A histidine sits in a loop at the edge of this site on a bacterial HPr domain-containing protein, beside an arginine and a largely hydrophobic patch of helical surface. The binder is a 73-residue miniprotein that lays two helices across it.

Target sequence: MQDSVTRKYVILLDAGVHVRTALTISKLSEKFESKLFIGKDGEEISFDSPLGLLTLGISKGDEISVRIQGVDSLELARAFDKLVEENFGE

Starting binder: SSPAVQAEAERQRRRVKARFRKRFQKVLNDYIRELKEAGGENDDEILEKSNRRLNRAYREERRELEAIAEAAA

The predicted pose of the binder on its target:
Amino acid sequence: MQDSVTRKYVILLDAGVHVRTALTISKLSEKFESKLFIGKDGEEISFDSPLGLLTLGISKGDEISVRIQGVDSLELARAFDKLVEENFGE
Amino acid sequence: SSPAVQAEAERQRRRVKARFRKRFQKVLNDYIRELKEAGGENDDEILEKSNRRLNRAYREERRELEAIAEAAA
Repeated sequence: MQDSVTRKYVILLDAGVHVRTALTISKLSEKFESKLFIGKDGEEISFDSPLGLLTLGISKGDEISVRIQGVDSLELARAFDKLVEENFGE
Repeated sequence: SSPAVQAEAERQRRRVKARFRKRFQKVLNDYIRELKEAGGENDDEILEKSNRRLNRAYREERRELEAIAEAAA
């Protein structure tokens, strides 16, 4: 399995993951070739668009997993770490 | 419950999820459009409106899925 990275994060957004958050993640992912797979409570979705993320219903305090697959997976993981550290710019 | 009851419940769940997926899409599309139309003004108000619509949709979806599960129990 080529170039796979997994991260886990606790979501600190007061309103949870909402439309702005999903768009922010989408814009980040567009900069890389790797694919994101986001999971909560044993359910995982492929992040093909912001819409899929909304279907998970992620609230403040939830733990999510982010599985990143692709040739630039480490680079995307580092960028995602930074985005989470910035609380998605919110 | 019987295989027939479980098969009907699964069909109902798929229909509910498909309908709410369309509602989530509409909330997303409206948010993007309203932000563009506002030109950077009223961002907090537009976001709050989007959050209320999304939260309502989540509550309604949960209610419908729970009703299907109860009927199939």

All structures and effects described here are model-based predictions, untested by experiment.

On the binder's first helix, R21 and Q25 lie against target L51, and F24 against T55. Binder L28 meets target V19, L23 and P50, Y31 covers V19, R20 and L23, and I32 touches L23. On the second helix, binder L47, N51 and L54 surround the target's histidine, H18, with L47 also reaching R20. Binder Y58 rests on target G57 and hydrogen-bonds to the backbone of target L54. Each round makes substitutions in the best design so far, called the template, and is judged against it.

Round 1 tries L28K+Y31A, which our calculations indicate disfavors complex formation. The binder shifts to a different pose. K28 leaves the leucine's hydrophobic partners for target H18, L54 and a hydrogen bond to the V17 backbone, while A31 only grazes V19. The new bond probably cannot repay so much lost packing, and the template stays.

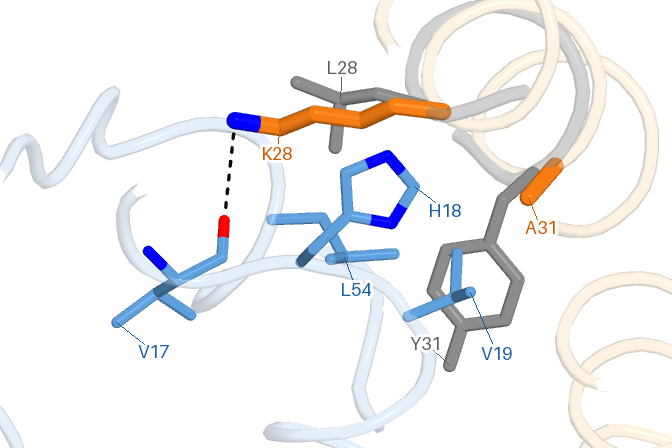
L28K+Y31A near target V17, H18, V19 and L54, with the old binder laid onto the new pose, old side chains in gray, new ones in orange and target residues in blue. Here and below, any dashes link polar atoms that lie close in one sampled model; the text follows the consensus of the predictions, so the two can differ.

Round 2 brings Q25M+Y58H, and honestly, the modelled mutant looks like a wash. M25 lies on target L51 as the glutamine did. H58 keeps the backbone hydrogen bond and the G57 contact, and adds T55. Both replacements seem able to do the old jobs, but neither is adopted.

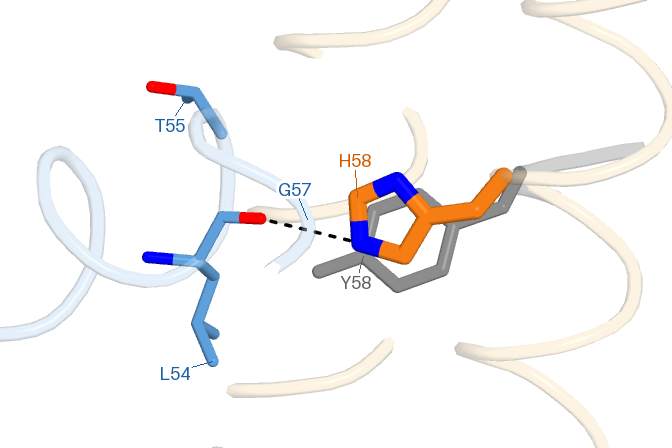
Y58H beside target L54, T55 and G57.

Under A18R+D43E, in round 3, the interface is predicted to become stronger. Neither binder position touches the target steadily, before or after, so contacts do not explain the gain. Glutamate generally suits a helix better than aspartate, but that is only a possible contribution. Both substitutions enter the template.

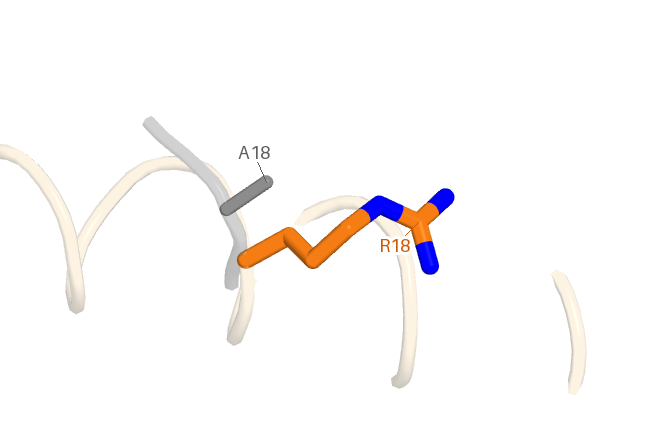
A18R, with no target residue close enough to draw.

Taken as a pair, V5I+Q25E in round 4 appears to favor binding in the model. Binder position 5 stays clear of the target, and E25 lies against target L51 just as Q25 did, presumably through the carbon stem they share. The contacts reveal neither the cause nor which substitution matters. Both are carried forward.

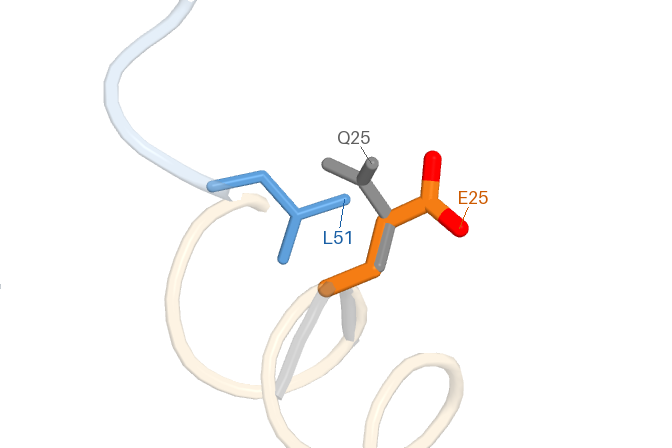
Q25E beside target L51.

For round 5, the calculations indicate that N51Y+Y58H strongly disfavors complex formation. No reliable pose emerges. In the template, binder N51 sits against target H18 and Y58 bonds to the target backbone. Since H58 was tolerated in round 2, suspicion falls on the bulky Y51 crowding the histidine, although it is not tested alone. The pair is discarded.

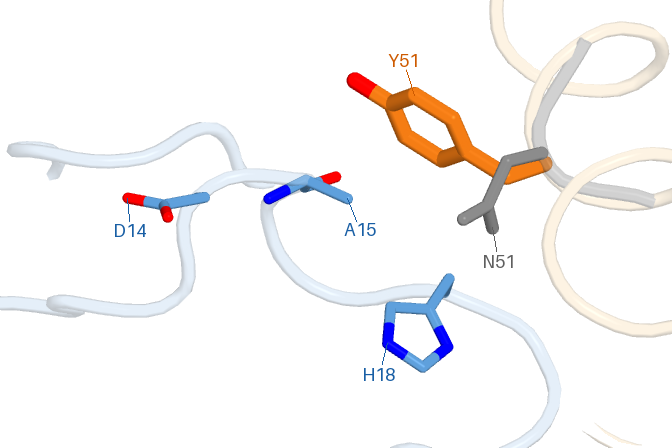
N51Y near target D14, A15 and H18, with the variant laid onto the earlier design's pose.

The K17L+E25Q mutant of round 6 looks like a large step backward in the prediction. The model cannot place it with confidence. In the template, binder K17 forms a salt bridge with target E43, which leucine cannot make. E25Q merely restores a residue that already fitted against target L51, so K17L is the likelier cause. The template is unchanged.

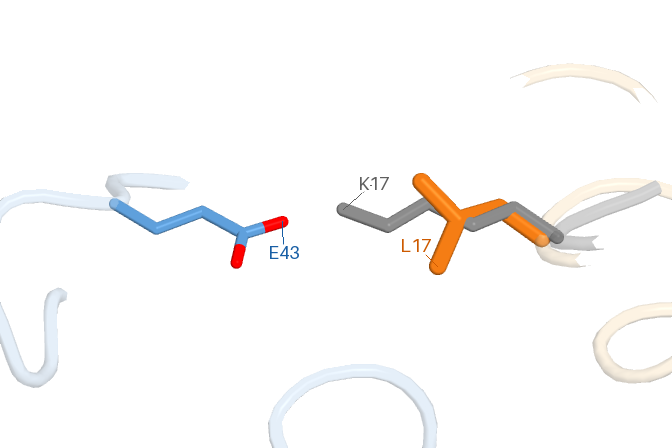
K17L near target E43, with the variant laid onto the earlier design's pose.

Under K17L+Y58F, in round 7, the interface is expected to become much weaker. Again there is no dependable pose. Phenylalanine lacks the hydroxyl that tyrosine offers to the backbone of target L54, but K17L is common to this round and the previous one, so the cost of losing that bond cannot be separated out. Neither substitution is kept.

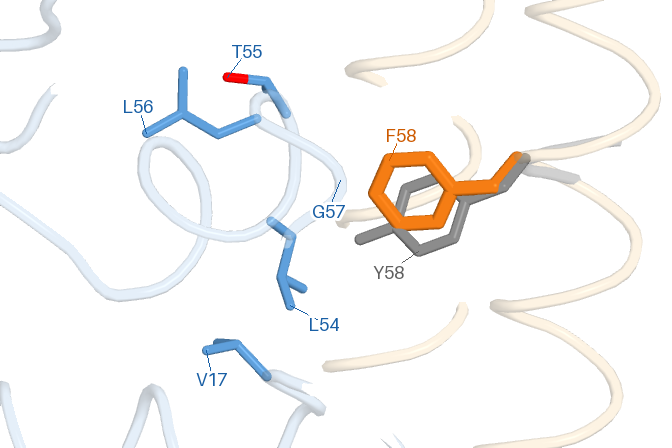
Y58F near target V17, L54, T55, L56 and G57, with the variant laid onto the earlier design's pose.

Taken together, R21S+F24Q in round 8 appears to disfavor predicted binding severely. The variant has no trustworthy placement. In the template, the long side chain of binder R21 lies on target L51, and F24 covers target L54 and T55. A short serine and a polar glutamine plausibly offer too little nonpolar surface for this patch, and the pair is dropped.

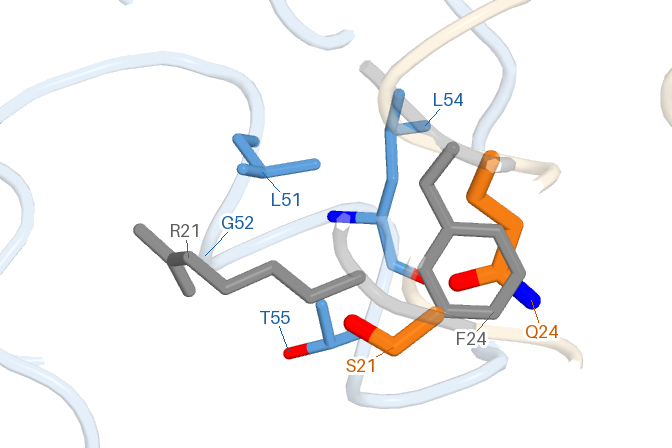
R21S+F24Q near target L51, G52, L54 and T55.

In round 9, our calculations indicate that E25Q+L47E is neutral toward complex formation. Q25 still touches target L51. Binder E47 gains a salt bridge with target R20, but gives up the leucine's contact with H18 and comes near the like-charged target E90. Binder L28 also loses touch with V19. These gains and losses may cancel, and the template stands. That E25Q is tolerated here adds to the case against K17L.

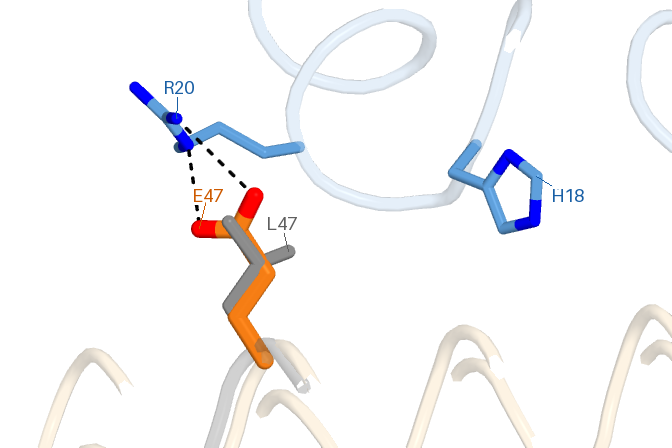
L47E beside target H18 and R20.

Round 10 tests F24L+E70R, and the modelled mutant looks like an improvement. L24 keeps the ring's contacts with target L54 and T55, while binder position 70 stays off the interface. Binder F20 now reaches T55, perhaps because the smaller leucine lets the helix settle differently, though neither substitution is isolated. The salt bridge from binder K17 to target E43 disappears, so its loss alone is unlikely to explain the K17L results. This mutant becomes the template.

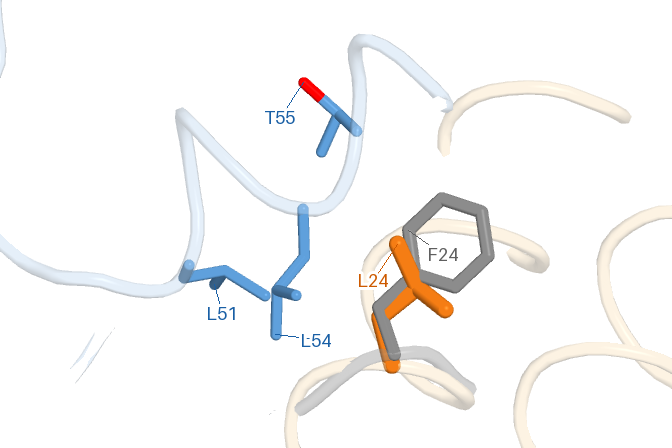
F24L beside target L51, L54 and T55.

Under F20L+K36E, in round 11, the predicted interface becomes neither stronger nor weaker. L20 only brushes target T55, where the phenylalanine packed against it, and binder position 36 has no lasting contact with either charge. The F20 contact therefore seems a modest contributor. The template is retained.

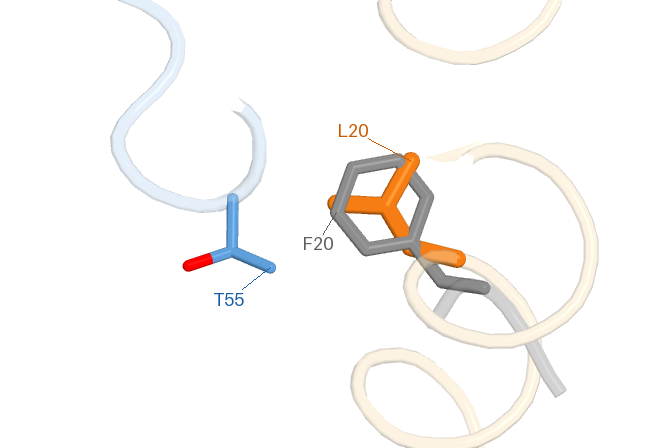
F20L beside target T55.

As a pair, P3S+A67E in round 12 appears binding-neutral in the model. These positions lie near the two ends of the binder and engage the target in neither form, which fits the lack of effect. They are not carried forward.

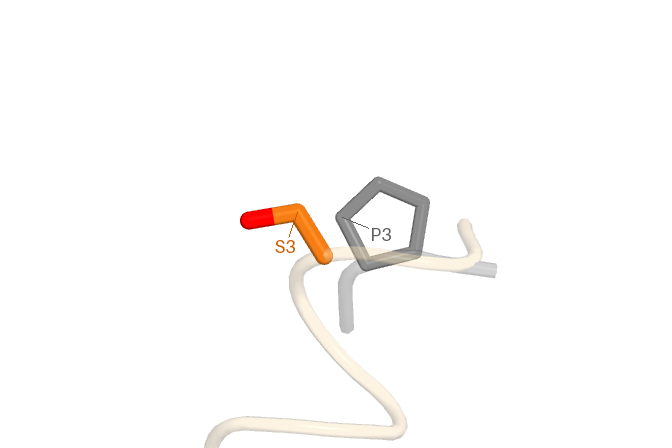
P3S, with no target residue near enough to show.

For round 13, the calculations indicate that P3S+A38S is neutral toward complex formation. Binder position 38, at the far end of the first helix, makes no steady target contact as alanine or serine, and S3 again makes none. The template stays as it is.

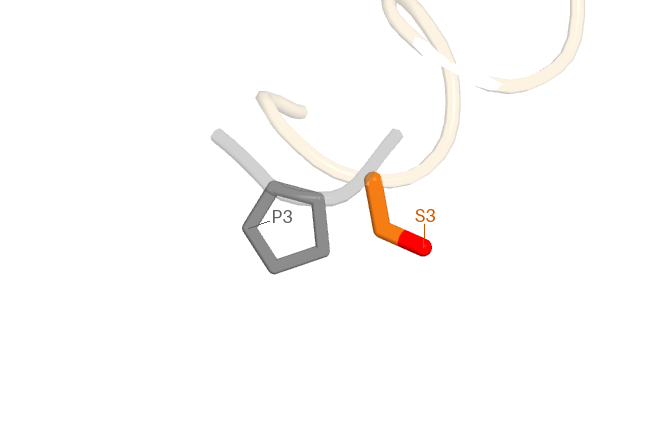
P3S, with no target residue within drawing range.

Round 14 tries R21T+L28K, and honestly, the prediction looks like a major step backward. T21 still touches target L51, but K28 retains only V19 from the leucine's contacts with V19, L23, P50 and L51. Together with round 1, this suggests that a charged side chain is ill suited to the hydrophobic center of the site, although R21T may share the blame. Both are rejected.

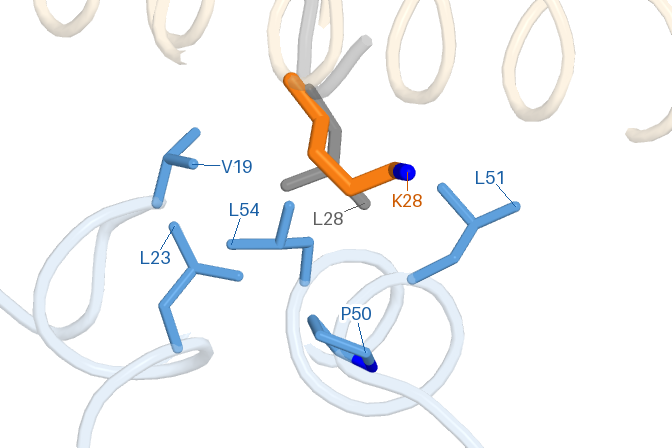
L28K near target V19, L23, P50, L51 and L54.

Under R15K+R56K, in round 15, the interface is expected to stay about as strong as before. Each substitution preserves a positive charge at a binder position with no steady target contact, so there is little for the target to sense. The arginines remain.

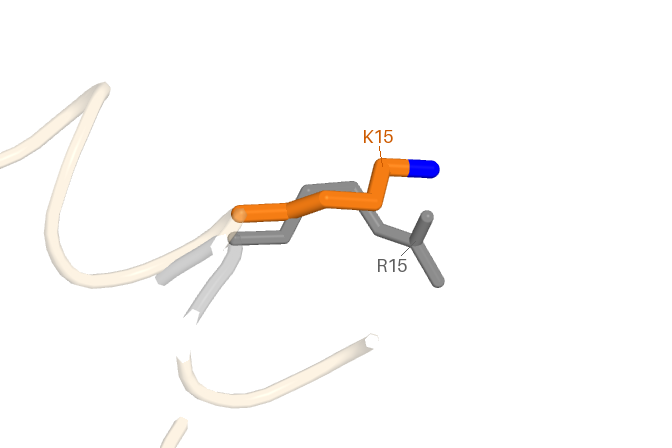
R15K, with no target residue close enough to draw.

Taken together, F20Y+Y31E in round 16 appears strongly to disfavor binding in the model. No convincing pose is found. F20Y adds a hydroxyl to the ring beside target T55, while Y31E removes the ring covering V19, R20 and L23. Glutamate might seem a natural partner for R20, but it cannot supply that broad packing surface, making it the more probable culprit. The pair is set aside.

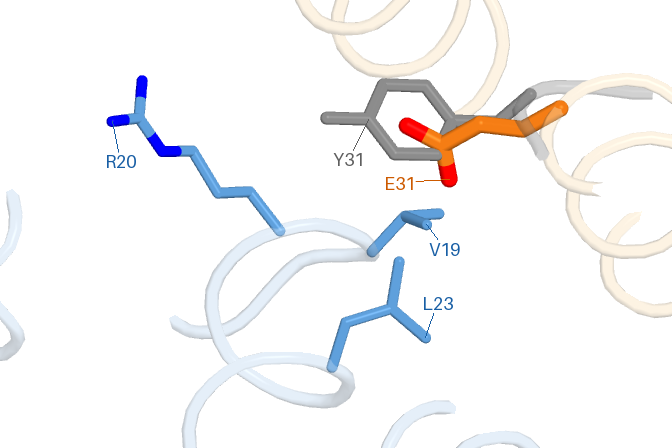
Y31E near target V19, R20 and L23.

In round 17, our calculations indicate that Y31F+N51S disfavors complex formation. F31 holds target V19 and L23 but loses R20, and the shorter S51 scarcely reaches H18. Binder E43 gains a salt bridge with target R20, which apparently does not compensate. Either loss of contact could be responsible, and the template is kept.

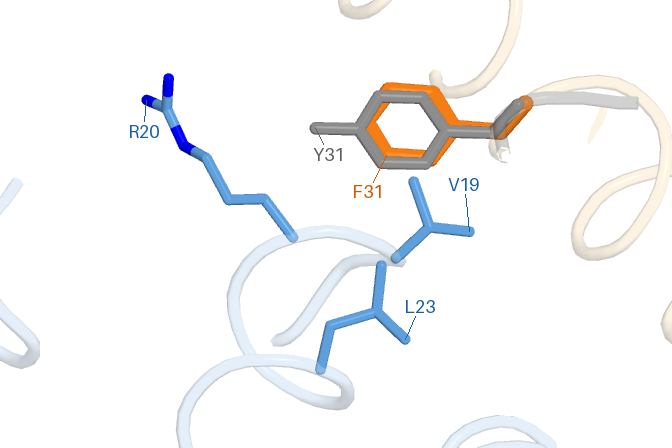
Y31F beside target V19, R20 and L23.

The best design overall is the template from round 10, carrying V5I+A18R+F24L+Q25E+D43E+E70R. It is predicted to bind far better than the starting design, with a confidently modelled interface.

Final binder: SSPAIQAEAERQRRRVKRRFRKRLEKVLNDYIRELKEAGGENEDEILEKSNRRLNRAYREERRELEAIARAAA

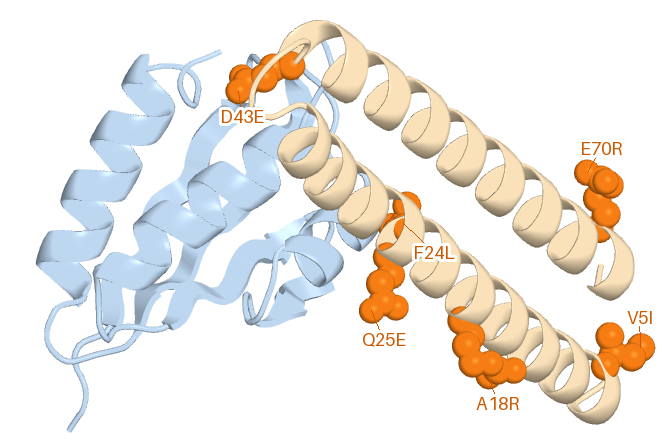
The whole final complex, with the target in pale blue, the binder in pale orange and side chains that differ from the start as orange spheres.

The predictions favor a binder that covers this target's hydrophobic patch with nonpolar side chains. At the center, that means leucine at binder position 28 against target V19, L23, P50 and L51, supported by I32 and by a tyrosine at 31 that also reaches R20. Toward target L54 and T55, leucine at binder position 24 serves well, with phenylalanine or leucine at 20. Target L51 is matched by long side chains, arginine at binder position 21 and glutamate, glutamine or methionine at 25.

Around target H18, the models favor binder L54 and a medium-sized asparagine at 51. Binder position 47 can meet target R20 with leucine or glutamate, and position 58 suits a ring that can hydrogen-bond to the target backbone, tyrosine or histidine.

Since substitutions came in pairs, the cautions are inferences. The predictions argue against lysine at binder position 28, losing the ring at 31, short or polar replacements at 21 and 24 together, much larger or smaller residues at 51, and leucine in place of K17. Above all, they give no reason to trade hydrophobic coverage for a new hydrogen bond or salt bridge.